# A nanobody against a DUF4279 domain-containing protein

The surface that our nanobody covered on its target, a DUF4279 domain-containing protein from Bacteroidota, had three parts: an acidic loop running into a short strand, a second strand with backbone available for hydrogen bonding, and a hydrophobic patch where that second strand met a helix. Every structure and outcome here was computed, and none was confirmed by experiment.

Target sequence: MKKDEQIVEIKFFDFEISHQSISKTLDIEPTGFWKKGETYTVGPIGKEKALIRNNSYWGFGVSRITNNSIGELIKEFIETIVTPRINEIKSISDKCHAEFGVVQYVYEGVNPGLHLNKNQIEILNKCGLSLDIDFYVLQEE

Starting nanobody: QVQLVESGGGLVQAGGSLRLSCAASGSEYTLYVMGWYRQAPGKQRELVAAINRYGQERYADSVKGRFTLSRDNAKNTVYLQMNSLKPEDTAVYYCNVQILGNYWGQGTQVTVSS

Predicted starting complex, target first:
């Protein structure tokens, strides 16, 4: 029986400052990043294509495999990562595209939906973060 | 409830090498950053090197080309190879795991004599 996979993250795109500046401003090392102009590959083994990153990216997130609600992870992430850094995140997001990302792979049951309360929405807005949601409701293999 | 076990510090002459290691256990999270910070007397703790689970690395400018961070995902262990050591590298080195908070090792002293 597969458990759900959950990801919650903050992401910045299209910034002109260095990745190091973002990391120092937030006092966080990124869990993922790329530079504009960097090559990368996509596609299945044996049919890979080389592409070029047309923007910069800096992201920090957590991932877990659990039966717990993604609402618990969202709450903990906002309280621990976002709320203490509202001004710092805003200083970056004023100058680029910034997102709060939520990803869930649901392997059993129906789509659980997503709920953000008014306070959480206000915090994301104060940070200049848009919301990006990817939910995948999957069936047993 | 992440637990960190550090080893590898010591005294070395300038130009010498040391290798630090840090093993992490106890995390339910699968996406996190591991690395090393250092703190010299009278100074603030600073990043030395960090690596994520995808092998992307970041180094402080002062150590680029001299220090190399690597990881063994099977053992959940990171290694810091420190070459061409200088007296200004003298500090307590702390292993770090970054998740929804920072977890720190006890620190290991590195002393570089001239």
């Amino acid at each position: 029986m597969k458990k759900d996979e959950q990801i919650v993250e903050i992401k910045f795109f299209d910034f002109e400052i260095s990745h190091q500046s973002i990391s120092k401003t937030l006092d966080i090392e990124p869990t993922g990043f790329w530079k504009k102009g960097e090559t990368y590959t996509v596609g299945p083994i044996g049919k890979e294509k080389a592409l070029i990153r047309n923007n910069s990216y800096w992201g920090f997130g957590v991932s877990r495999i659990t039966n717990n609600s993604i609402g618990e992870l969202i709450k903990e992430f906002i309280e621990t990562i976002v709320t203490p850094r509202i001004n710092e995140i805003k200083s970056i997001s004023d100058k680029c595209h910034a997102e709060f990302g939520v990803v869930q792979y649901v392997y059993e049951g129906v789509n659980p939906g997503l709920h953000l309360n008014k306070n959480q929405i206000e915090i994301l807005n104060k940070c200049g973060l848009s919301l990006d949601i990817d939910f995948y409701v999957l069936q047993e293999e | 409830q992440v637990q960190l076990v550090e080893s590898g510090g010591g005294l070395v002459q300038a130009g010498g090498s040391l290798r630090l290691s840090c093993a992490a256990s106890g995390s339910e999270y699968t996406l996190y950053v591991m690395g090393w910070y250092r703190q010299a007397p009278g100074k603030q703790r600073e990043l030395v090197a960090a690596i994520n689970r995808y092998g992307q690395e970041r180094y402080a400018d002062s150590v680029k080309g001299r220090f190399t961070l690597s990881r063994d995902n099977a053992k959940n262990t990171v290694y810091l190879q420190m070459n061409s050591l200088k007296p200004e590298d003298t500090a307590v080195y702390y292993c770090n795991v970054q998740i929804l908070g920072n977890y720190w090792g006890q620190g290991t002293q590195v002393t570089v004599s001239s």

Numbering runs sequentially along each chain and follows no antibody scheme. Each design was built on the best one so far and compared with it. We will call that the reference, beginning with the starting nanobody.

## CDR2 and the hydrophobic patch

Let us begin with N52R, in CDR2. The binder's N52 lay against target T31 and hydrogen-bonded to its backbone. The change was predicted to hurt binding badly, and no reliable pose emerged. A short amide can meet a backbone at close range, and arginine was probably too long to do the same job.

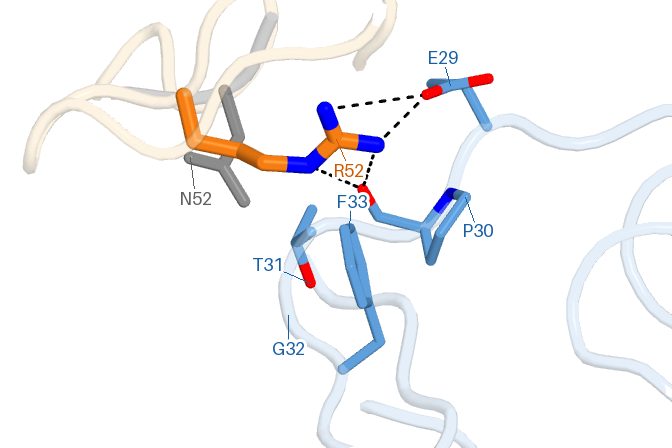
N52R, with the old side chain in gray, the new one in orange, and target residues E29 to F33 in blue. Each close-up shows one of several predicted models, with close polar atoms joined by dashes; the text counts only contacts that most of the models share.

Next came L100Y, in CDR3, where the leucine sat among target V62, E76, F77 and I81. Carrying this mutation, the modelled complex appeared far less stable than the reference. The nanobody could not be placed with confidence. We might infer that the patch was particular about shape and had trouble accommodating a rigid ring with a polar tip.

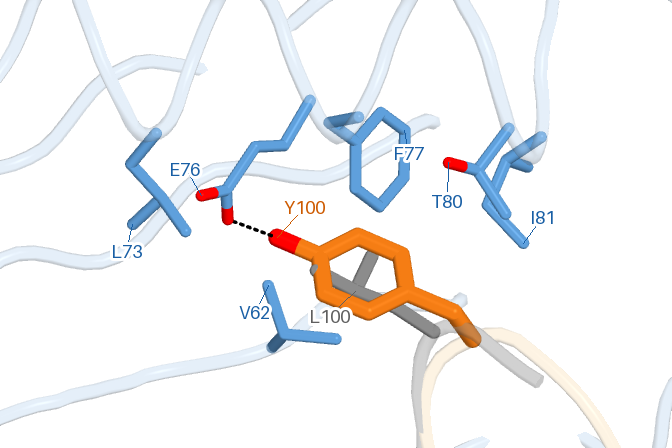
L100Y beside target V62, E76, F77 and I81.

E57F/L100D replaced the same leucine along with the binder's E57, which only grazed target F33. What the pair did to predicted binding was weaken it greatly, leaving no dependable pose. Burying a carboxylate among hydrophobic residues, next to target E76, would probably be costly, although the two mutations were not separated.

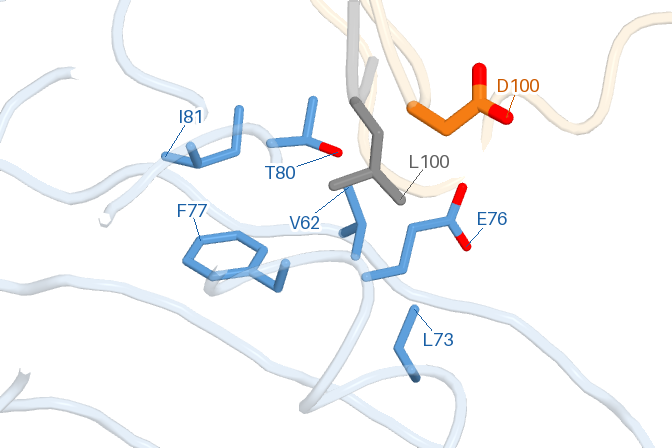
L100D, overlaid on the reference pose, near target V62, E76, F77 and I81.

## Along the strands and the acidic loop

Now consider Y29G, in CDR1. The tyrosine rested on target V62 and R64 and hydrogen-bonded to target E76. The computed effect on binding was a large reduction, with no well-defined complex. Glycine takes away the whole ring and makes a loop more flexible, and either could have mattered.

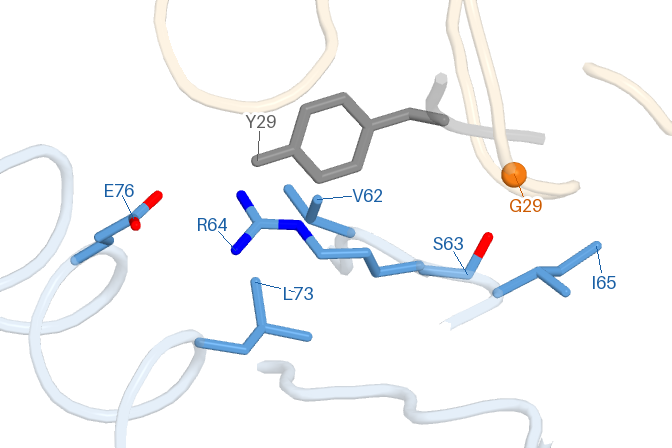
Y29G with target V62, R64, L73 and E76.

E28D/Q98R altered two polar contacts. The binder's E28 formed a salt bridge with target R64, while its Q98 lay against target I28, E29 and F60 and hydrogen-bonded to the E29 backbone. In the model, the pair appeared to leave the nanobody much worse at binding, and its position became uncertain. Aspartate may have fallen short of its partner, or arginine may have crowded the target's loop.

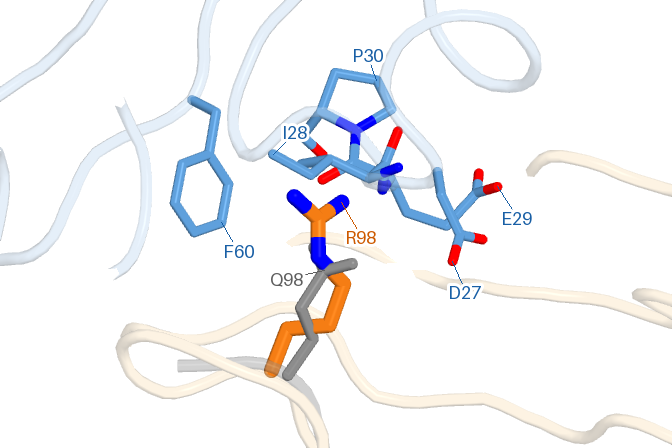
Q98R, superimposed on the reference pose, with target I28, E29 and F60.

V33T exchanged a methyl group for a hydroxyl on a CDR1 valine that touched target E29 and T31. Predicted affinity decreased sharply, and there was no trustworthy pose to inspect. Because the two side chains are almost the same size, the likely cause was polarity: a hydroxyl gives up water on burial and needs a partner in return.

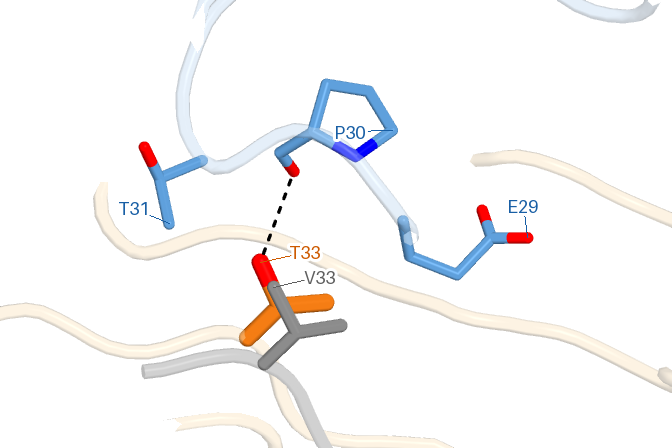
V33T next to target E29, P30 and T31.

Y29F/I99F removed the hydroxyl from the binder's Y29, the partner of target E76, and enlarged its I99, which just brushed target F60, V62 and I81. This change was expected to hurt binding severely. No convincing complex was obtained, so the contacts could not tell us which mutation was responsible.

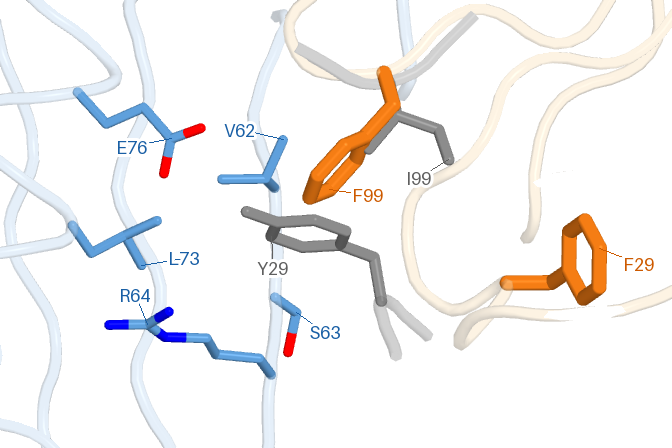
Y29F/I99F, overlaid on the reference pose, with target V62, R64, L73 and E76.

## The CDR2 rim and the CDR1 aromatics

E57T acted at the rim, where the binder's glutamate made only glancing contact with target F33. With this mutation, the predicted complex appeared more stable than the reference, and E57T was carried forward. The threonine hardly touched F33 either. The differences lay in CDR1: Y32 settled against target T31 and S63, T30 lost a hydrogen bond to target S63, and L31 lost its packing against target T31 and G61. These distant shifts did not clearly explain the gain.

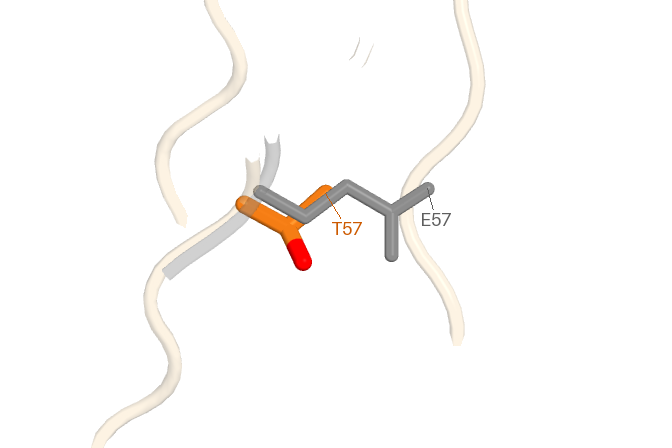
E57T, with no target residue near enough to be drawn.

From that new reference, Y29F/T57E restored the glutamate near target F33 and removed the hydroxyl from the binder's Y29, which now lay against target V62, R64 and L73. What this did to modelled binding was weaken it drastically, with no credible pose remaining. Undoing E57T probably contributed. The design also amounted to the starting nanobody with only Y29F, so phenylalanine seemed poorly tolerated in that background.

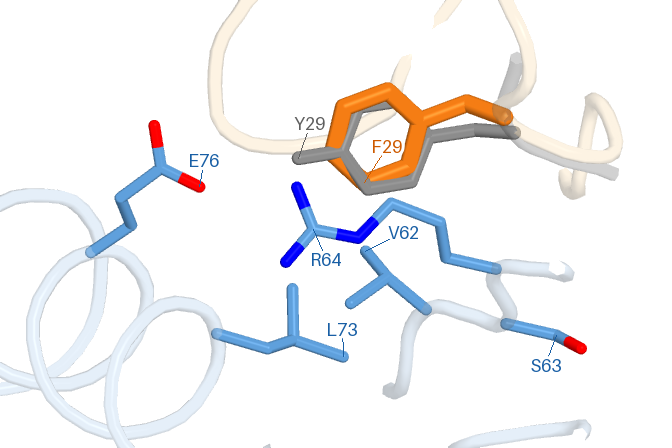
Y29F beside target V62, R64, L73 and E76.

Y29F/L100S paired the same ring change with serine in place of the binder's leucine, then touching target V62, E76 and F77. Judged against the reference, the predicted effect on binding was a steep reduction. The pose was unresolved. Small, polar serine would plausibly leave the hydrophobic patch uncovered, though its share of the loss was not isolated.

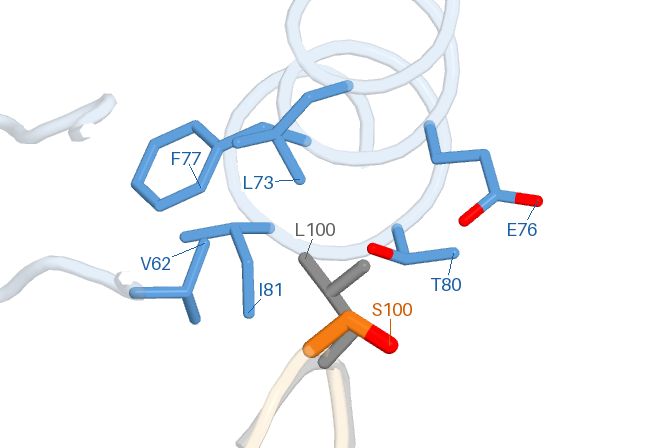
L100S, superimposed on the reference pose, among target V62, E76, F77 and I81.

Y29F/R53S again changed the ring lying on target V62, R64 and L73, this time with a CDR2 arginine that had no consistent target contact. In the model, the pair appeared to leave the nanobody better at binding, and both mutations joined E57T in the reference. The binder's F29 kept all three neighbours of the tyrosine. Its T30 gained hydrogen bonds to the backbone and side chain of target S63, its L31 came against that serine, and its Y32 eased away from target T31 and S63.

So the hydroxyl was dispensable here. Since Y29F had fared badly in other company, its effect probably depended on the surrounding sequence, and we cannot credit either mutation alone.

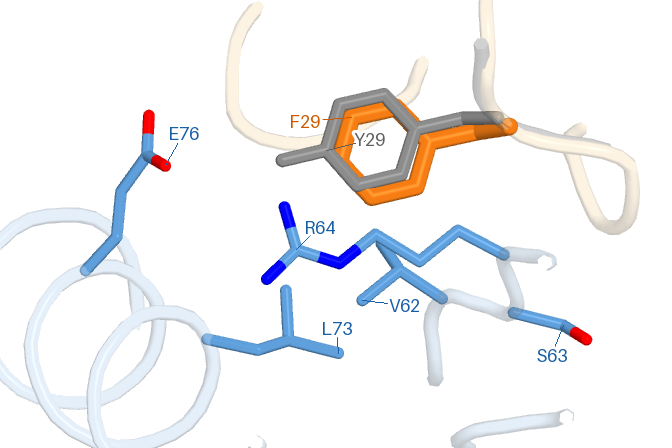
Y29F with target V62, S63, R64, L73 and E76.

Y32H then changed a CDR1 tyrosine that only skimmed target T31. Predicted affinity was roughly maintained, and the reference stayed as it was. The histidine leaned on target T31 and hydrogen-bonded to target S63, but the binder's T30 lost a bond to that serine's backbone, and its L31 lost packing there too. The gains and losses may simply have cancelled.

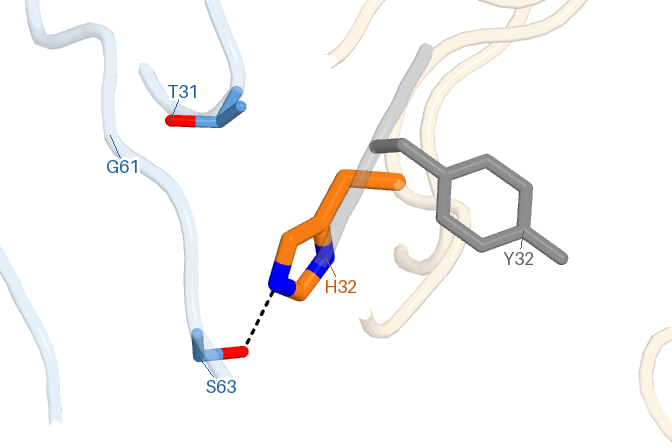
Y32H near target T31, G61 and S63.

## CDR3 and CDR1 across the target's face

I99F/L100A enlarged the binder's I99, on the fringe of target F60, V62 and I81, and shortened its L100, seated against target V62, E76, F77 and I81. The change was computed to hurt binding greatly and gave no reliable arrangement of the two chains. Alanine probably could not fill the patch, and added bulk next door did not rescue the design.

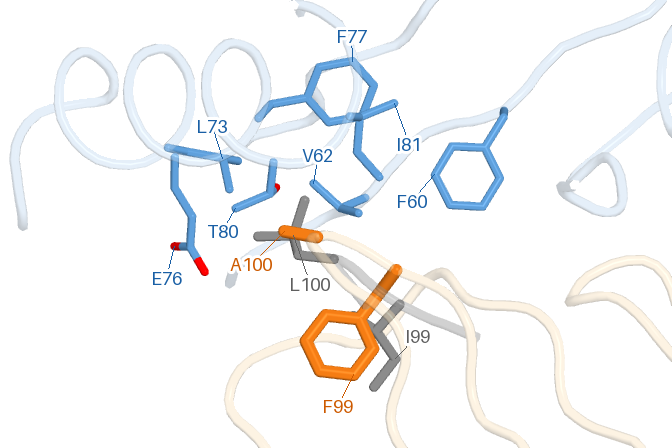
I99F/L100A with target F60, V62, F77 and I81.

V33L/Q98P changed two binder residues flanking target E29: the valine that also touched target T31, and the glutamine bonded to the E29 backbone. Carrying both mutations, the modelled complex appeared much less stable than the reference, and its geometry was uncertain. Proline cannot supply glutamine's side-chain hydrogen bond, and leucine may have been too large for the valine's place. Either might have been enough.

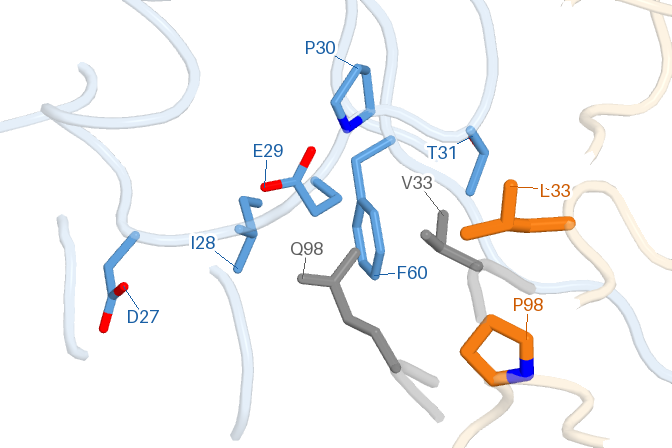
V33L/Q98P beside target I28, E29, T31 and F60.

T57Q/L100I lengthened the rim residue near target F33 and swapped the leucine on the hydrophobic patch for its isomer. What the pair did to expected binding was weaken it substantially. Here we did have a pose. The binder's Q57 still only grazed target F33, while its I100 kept the leucine's neighbours and added target T80.

In CDR1, however, although L31 gained contact with target G61, E28 lost its salt bridge to target R64, F29 left target L73, and T30 lost a bond to the backbone of target S63. Isoleucine branches closer to the backbone and may have shifted the nanobody, though Q57 could share the blame. An extra contact at a mutated site can come with losses elsewhere.

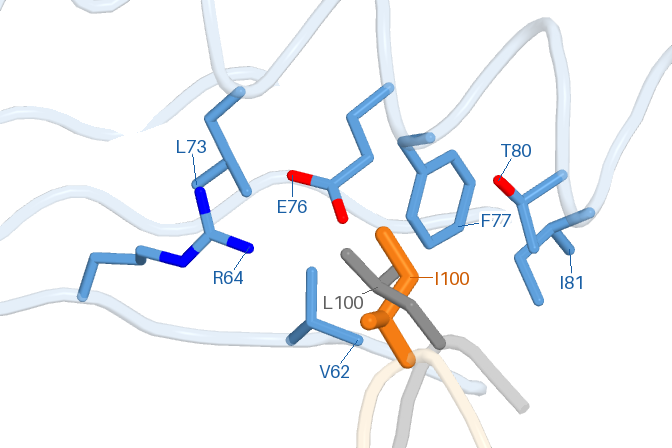
L100I among target V62, E76, F77, T80 and I81.

L31I made the same isomer swap in CDR1, where the leucine touched target T31, V62 and S63. In the model, it appeared to leave the nanobody neither better nor worse at binding, and it was not kept. The isoleucine made no lasting contact, and the binder's T30 lost hydrogen bonds to target S63, but its Y32 came against target T31 and S63. The neighbouring tyrosine seemed able to compensate.

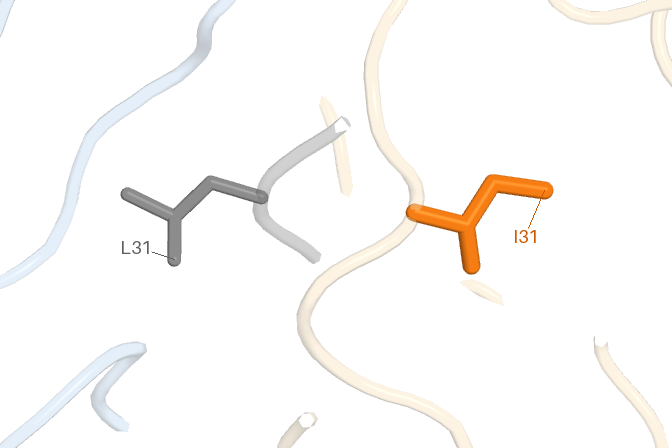
L31I, with the reference binder overlaid on the new pose and no target residue close enough to be drawn.

T30V/Q98D changed the binder's threonine that hydrogen-bonded to target S63 and its glutamine that reached target I28, E29 and F60. Computed affinity decreased markedly. The valine still touched target S63 and kept the bond between the two backbones, but the other hydrogen bonds went with the hydroxyl. The aspartate retained only target F60. Since L31I had shed similar bonds to S63 at little cost, the stronger suspect was a short, negative side chain beside the acidic loop, although neither mutation was tested alone.

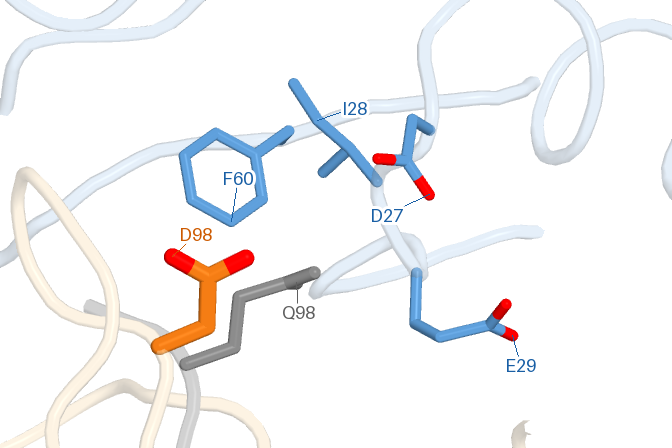
Q98D with target D27, I28, E29 and F60.

E28P/L100Y replaced the binder's salt-bridge partner for target R64 and its leucine against target V62, E76, F77 and I81. Relative to the reference, predicted affinity fell a long way, and no clear pose was found. L100Y alone had done the same to the starting nanobody, so we learned little about the proline, beyond the fact that it has no charge to offer.

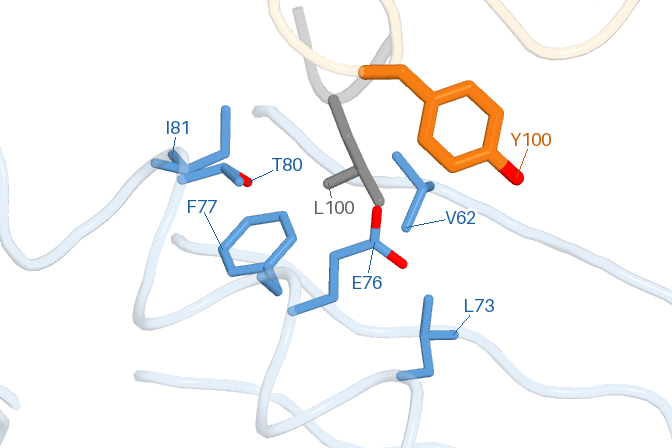
L100Y, overlaid on the reference pose, beside target V62, E76, F77 and I81.

## The whole interface

The best design overall carried Y29F/R53S/E57T. It was predicted to bind better than the starting nanobody, with moderate confidence in the modelled interface.

Final sequence: QVQLVESGGGLVQAGGSLRLSCAASGSEFTLYVMGWYRQAPGKQRELVAAINSYGQTRYADSVKGRFTLSRDNAKNTVYLQMNSLKPEDTAVYYCNVQILGNYWGQGTQVTVSS

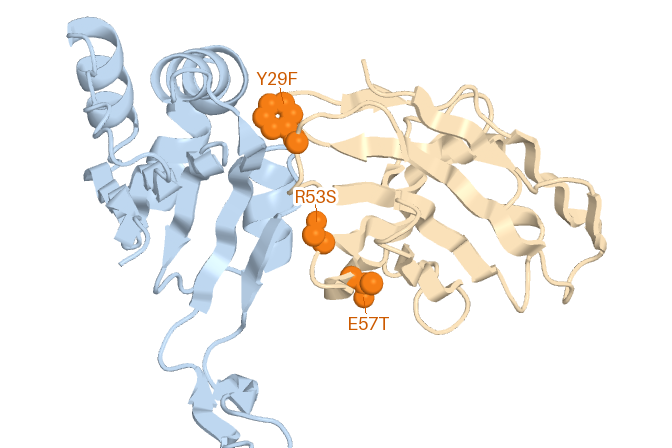
The whole final complex, with the target in pale blue, the binder in pale orange, and the Y29F/R53S/E57T side chains as orange spheres.

So what did this target want from a binder? On the hydrophobic patch around target V62, F77 and I81, the predictions favored leucine at binder position 100. Every design with an aromatic, charged, small or differently branched replacement fared far worse, although only tyrosine was tested alone.

Along target V62 to R64, they favored an aromatic ring at binder position 29, with phenylalanine succeeding only alongside S53 and T57. The best design also kept its E28 for the salt bridge and its T30 for hydrogen bonds to target S63, though neither was probed singly.

Around target E29 and T31, they favored a small nonpolar valine at binder position 33, and neutral amides, N52 and Q98, that reached the target's backbone. The binder's Q56 bonded to the backbone of target F33 and its R58 paired with target E29, but neither was varied.

Binder positions 31 and 32 each tolerated a conservative mutation, and both predicted gains included a small polar residue at a CDR2 position with little or no target contact. The things to avoid, on these predictions, were losing the ring at binder position 29, adding polarity at 33, putting a charge in place of the amides at 52 and 98, and reshaping the leucine at 100.